Tuning a minibinder against a STAS domain

The target is a STAS domain-containing protein from Streptomycetaceae: MAGLTVTRGSMPQGPVLFLDGEVDLYSVPALADALEDVVDLCPPGAPVTVDMAQVEFCDSSGLNALLQARARATRRSVAVHVARPSPQVARLLDVTATAELLLPPSPGAD

The starting minibinder has 67 residues: SEEAFKGMVKILKILLDKLEKIEDKDDKKELGKTIKRMIDKALEFFRNNPKRMKVLKGLKKRLNKIV

The site combines target helices with nearby loops. Binder helix 1 lies along target S60, L63, N64, L92, V95 and T96. Binder helix 2 covers target loop residues L25, Y26 and F57 and forms salt bridges with target E22, D24 and R91. All structures and effects on binding here come from computation, not experiment.

Every change is made in the binder. Each design is compared with the reference, meaning the best design so far, which is initially the starting sequence.

What happens when A4K and L12I in helix 1 are combined with L31S in helix 2?

Result: A large predicted loss. K4 gains a backbone hydrogen bond to target N64, but I12 only grazes target S60, against which leucine rested, and S31 gives up light contact with target R91 and V95. Poorer packing may be responsible, though the changes cannot be separated.

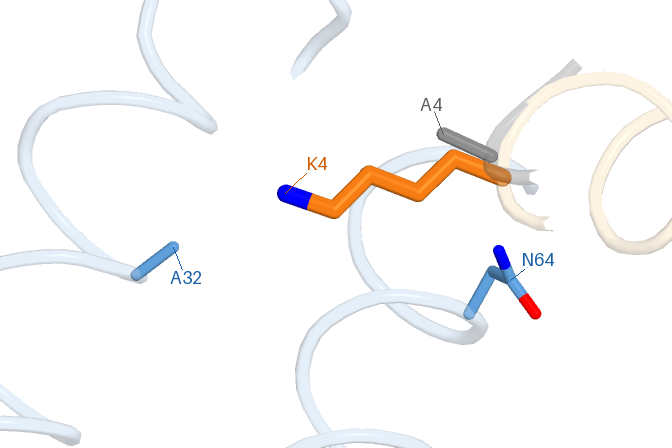
A4K is shown with the old side chain in gray, the new one in orange, and target A32 and N64 in blue. These views use one predicted model apiece and draw its polar contacts as dashes; the text follows the consensus of the predictions, so the two can differ.

How does F45V, in helix 2, fare?

Result: It is predicted to be harmless, and the reference stays. Valine meets target L25 and Y26 as phenylalanine does, suggesting that an aromatic ring is unnecessary here. Binder K41 loses its salt bridge to target E22 at no evident cost.

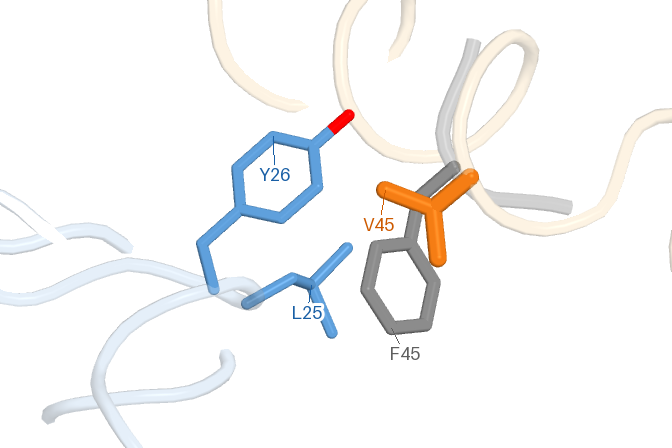
F45V is shown beside target L25 and Y26.

What about F46Q, one position along?

Result: Predicted affinity is lower. Phenylalanine rests against target L25, whereas glutamine makes no lasting contact with the target. A polar amide is probably a poor partner for that leucine.

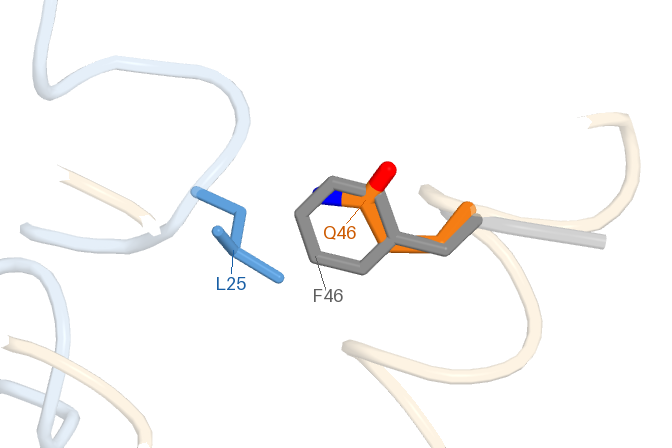
F46Q is shown with target L25.

What does R37Y do in helix 2?

Result: The modelled interaction gets much weaker. Tyrosine keeps the packing against target F57 but cannot replace arginine's salt bridge to target E22. Binder K41 also loses its bridge to E22 and its packing against target D24. This acidic patch appears to favor a positive charge at position 37.

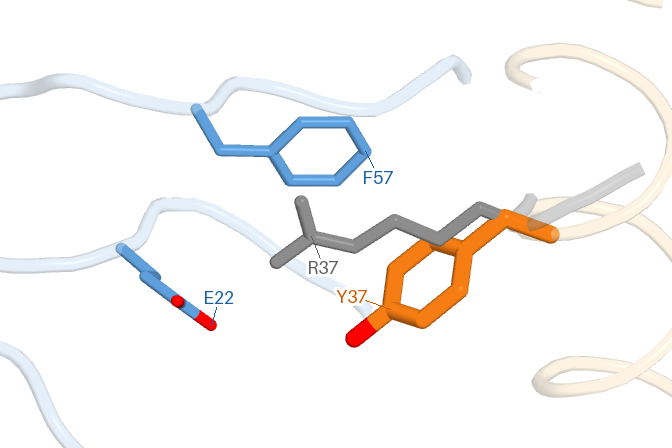
R37Y is shown near target E22 and F57.

How do M38Q, K41T and E44H, all in helix 2, work together?

Result: They bring a predicted gain, and this design becomes the reference. Methionine lay against target F57, D59 and S60; glutamine stays against D59 and hydrogen-bonds to the backbone and side chain of S60. T41 retains contact with target Y26 but drops lysine's salt bridges to target E22 and D24, while position 44 only brushes Y26 before and after. The new hydrogen bonds are a plausible cause, but no change is tested alone.

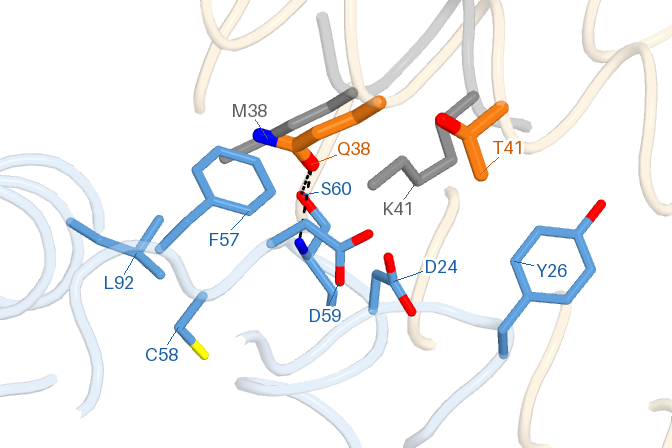
M38Q and K41T are shown among target D24, Y26, F57, D59 and S60.

What follows from I22S, in the loop between binder helices 1 and 2?

Result: Predicted affinity is about the same, so the change is not kept. Isoleucine only skims target R91, and serine's loss of that marginal contact seems to matter little.

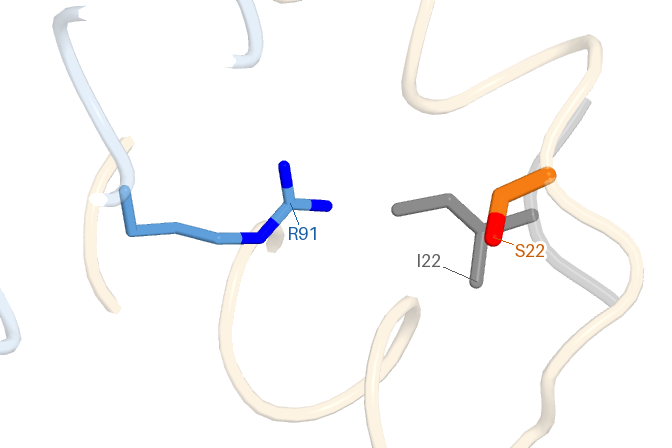
I22S is shown with target R91.

What is the effect of Q38R in helix 2?

Result: This design is far less likely to bind, by the model. It cannot be placed reliably on the target, so its contacts are unknown. Arginine may be too long for the spot where glutamine meets target D59 and hydrogen-bonds to S60.

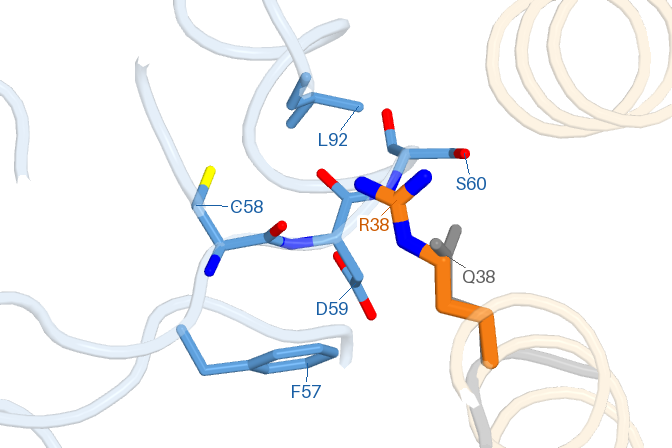
Q38R is laid onto the reference pose, near target F57, D59 and S60.

How does helix 1 respond to L15V?

Result: The modelled interaction is essentially unchanged, and the reference stands. Leucine reaches target L92, V95 and T96, while the shorter valine reaches only V95. Binder L12 and I14 also stop packing against target S60 and T96, respectively. A smaller hydrophobic side chain appears sufficient here.

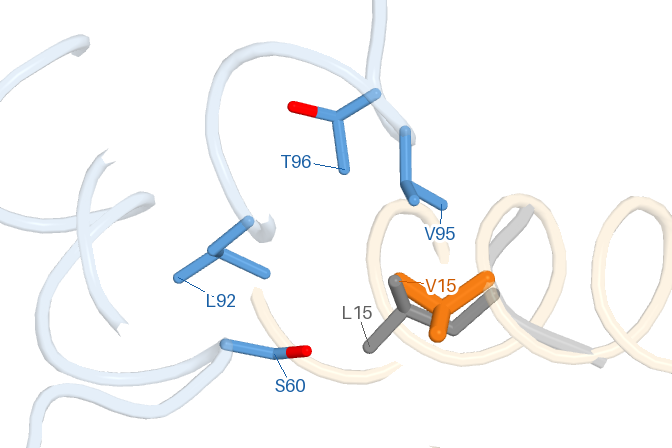
L15V is shown with target S60, L92, V95 and T96.

What comes of combining D27E, F45W and F46M in helix 2?

Result: The combination is predicted to be very harmful. E27 loses aspartate's salt bridge to target R91. W45 still meets target L25 and Y26, and M46 still meets L25. Either the lost bridge or a reshaped hydrophobic patch could contribute.

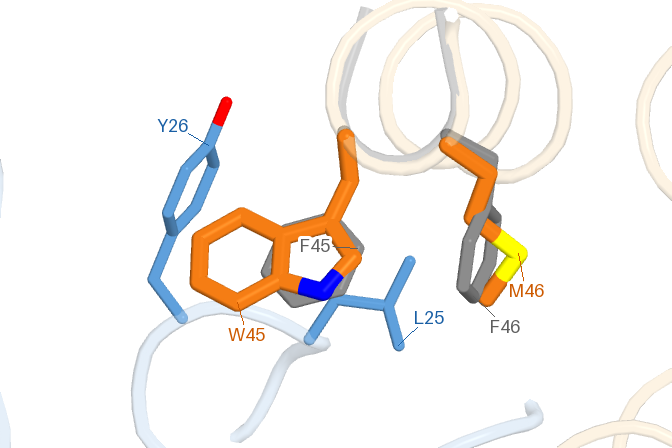
F45W and F46M are shown beside target L25 and Y26.

What does I11R do in helix 1?

Result: Predicted affinity is much lower. Isoleucine sits against target S60, L63 and N64, and no dependable bound arrangement emerges with arginine. A long, charged side chain probably suits this partly hydrophobic surface poorly.

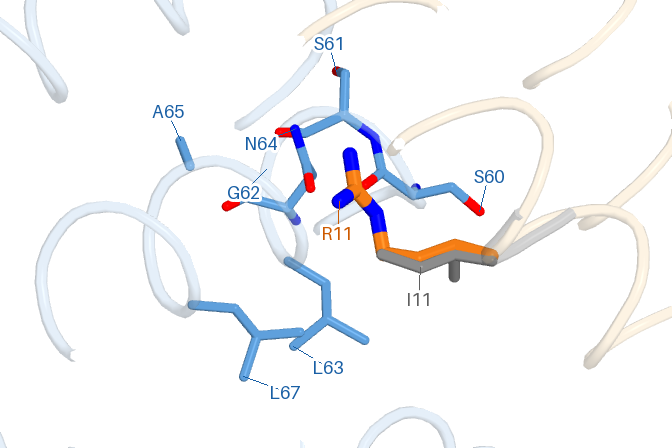
I11R is laid onto the reference pose, near target S60, L63, N64 and L67.

How does L31I, in helix 2, compare with the reference?

Result: A large predicted loss. The residue trades a faint contact with target V95 for one with target R91, and binder L15 no longer rests against V95. Branching closer to the backbone may disturb neighboring side chains, but the contacts hardly explain so large an effect.

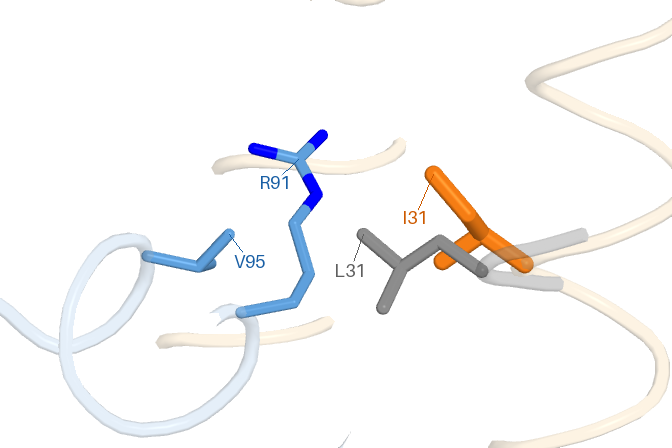
L31I is shown with target R91 and V95.

What happens with E3S, M8Y and L12H together in helix 1?

Result: The modelled interaction becomes far weaker. Y8 keeps methionine's contacts with target L25, S60 and S61 and adds a backbone hydrogen bond to target N64. Position 3 exchanges a light touch on N64 for a backbone hydrogen bond to target Q68, while H12 largely withdraws from S60. The added bonds evidently do not compensate, and no single change can be blamed.

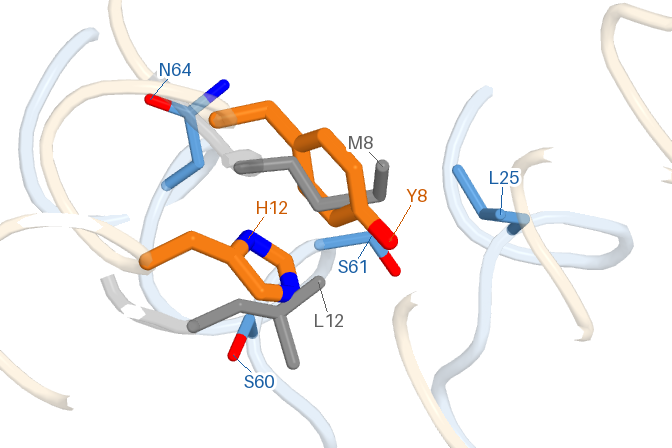
M8Y and L12H are shown among target L25, S60, S61 and N64.

What is the effect of F46H in helix 2?

Result: It is predicted to be strongly harmful. Histidine keeps a ring but scarcely reaches target L25, which phenylalanine covers. Together with F46Q, this suggests that the position needs hydrophobic character.

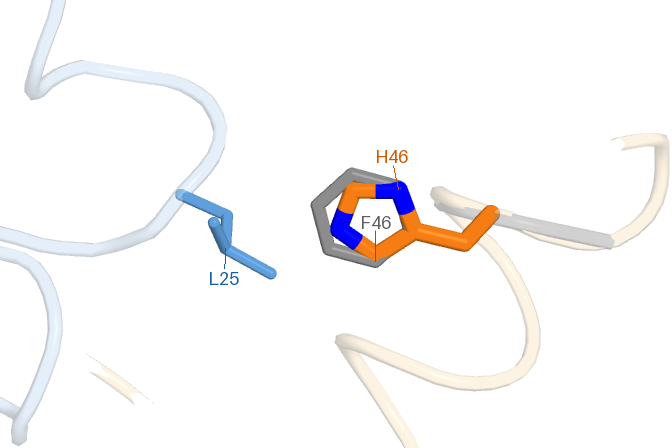
F46H is shown beside target L25.

How does T34H, in helix 2, fare?

Result: Predicted affinity is higher, making this the new reference. Threonine lies against target F57. Histidine keeps that contact, packs against target Q88, and hydrogen-bonds to Q88 and the backbone of target C58. Elsewhere, binder E30 gains a salt bridge to target R91, and binder I14 loses its packing with target T96. The ring's greater reach and polar nitrogens probably let it link the target's loop and helix.

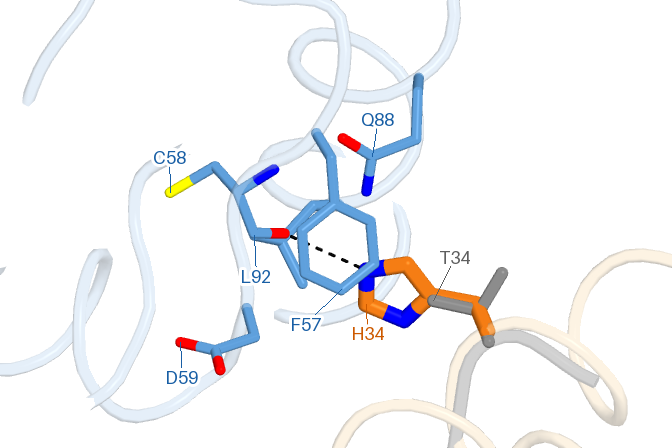
T34H is shown with target F57, C58 and Q88.

What follows from K18I in helix 1?

Result: By the model, binding is much less likely. Both side chains rest against target V95, but binder H34 loses its hydrogen bond to the backbone of target C58. The local contact does not explain the loss, which may reflect a shift in how the binder sits.

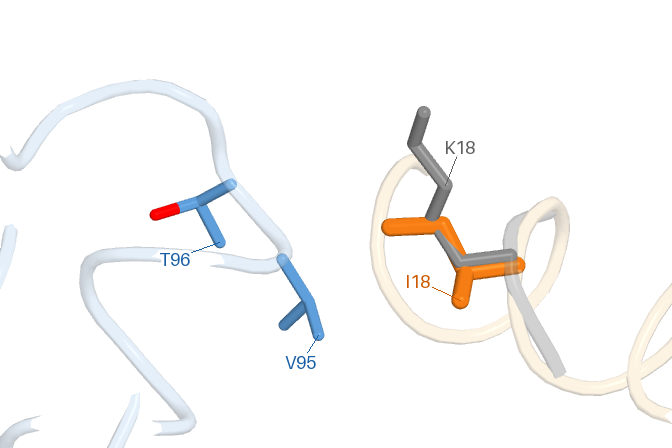
K18I is shown near target V95 and T96.

What does D27E do on its own in helix 2?

Result: It is predicted to be harmless and is not carried forward. Aspartate's backbone hydrogen bond to target R91 gives way to a glancing contact, and binder E30 loses its salt bridge to R91. These contacts seem dispensable. That casts suspicion on F45W and F46M in the earlier combination, although the reference has since changed.

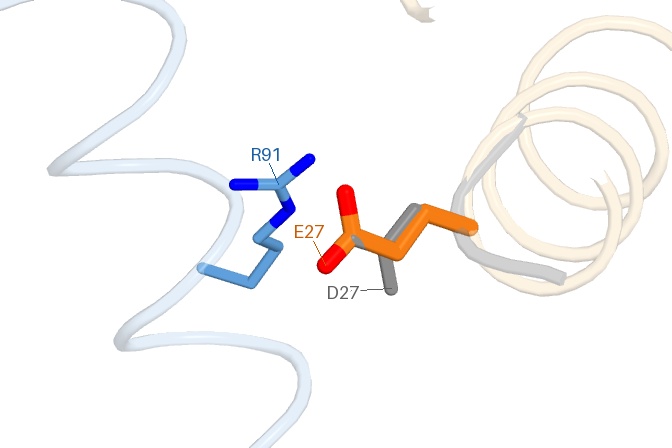
D27E is shown with target R91.

How does helix 1 respond to I11A?

Result: The predicted loss is large. Alanine gives up isoleucine's packing against target L63 and N64 and only grazes target S60. Binder M8 also stops packing against target S60 and S61, and binder H34 loses its bond to target C58. Isoleucine's bulk appears to help seat the wider interface.

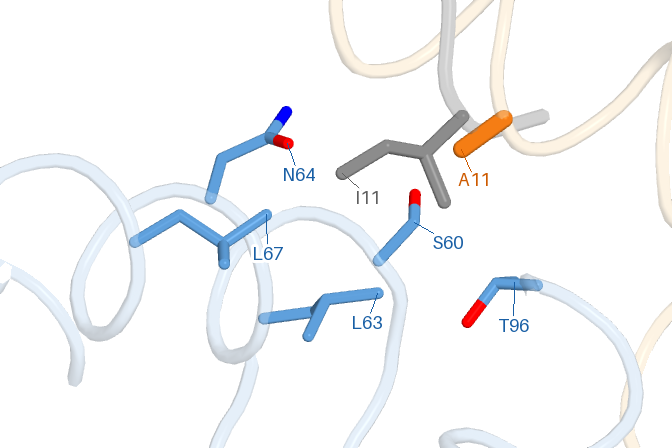
I11A is shown among target S60, L63, N64, L67 and T96.

What happens when L12S in helix 1 joins D27E and H34Y in helix 2?

Result: The modelled interaction gets weaker. S12 hydrogen-bonds to target S60, which leucine only brushed, and E27 again loses the bond to target R91. Y34 keeps histidine's packing and its bond to target C58 and adds contact with target D59 and L92, but loses the hydrogen bond to target Q88. Since D27E alone is neutral, L12S, H34Y or the combination probably carries the cost.

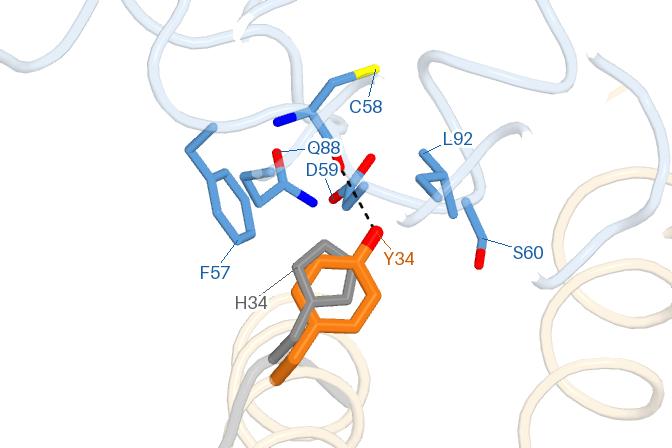
H34Y is shown with target F57, C58, D59, Q88 and L92.

The best design overall carries T34H, M38Q, K41T and E44H. Its interface is confidently modelled, and its predicted affinity is much higher than that of the start.

Its sequence is: SEEAFKGMVKILKILLDKLEKIEDKDDKKELGKHIKRQIDTALHFFRNNPKRMKVLKGLKKRLNKIV

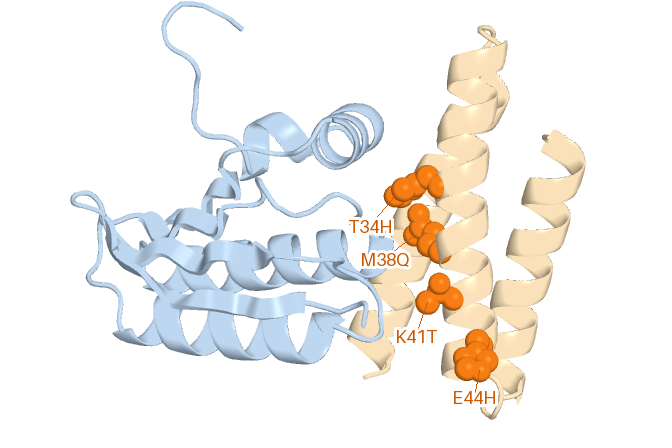
The whole final complex is shown with the target in pale blue, the binder in pale orange, and the side chains that differ from the start as orange spheres.

The predictions favor a binder that combines hydrophobic packing with well-placed polar groups. They favor a bulky nonpolar side chain, isoleucine, at binder position 11 against target S60, L63 and N64, and phenylalanine at 46 against target L25. Arginine at 37 pairs with target E22, and histidine at 34 links target C58 and Q88. Glutamine at 38 hydrogen-bonds to target S60, though its predicted benefit is seen only alongside binder T41 and H44. Binder K18 and L31 are best retained, for reasons the contacts leave unclear, while positions 15 and 45 each tolerate valine, 22 serine and 27 glutamate.

The predictions argue against arginine at binder positions 11 or 38, a very small side chain at 11, polar side chains at 46, tyrosine in place of the charge at 37, and isoleucine at 18 or 31.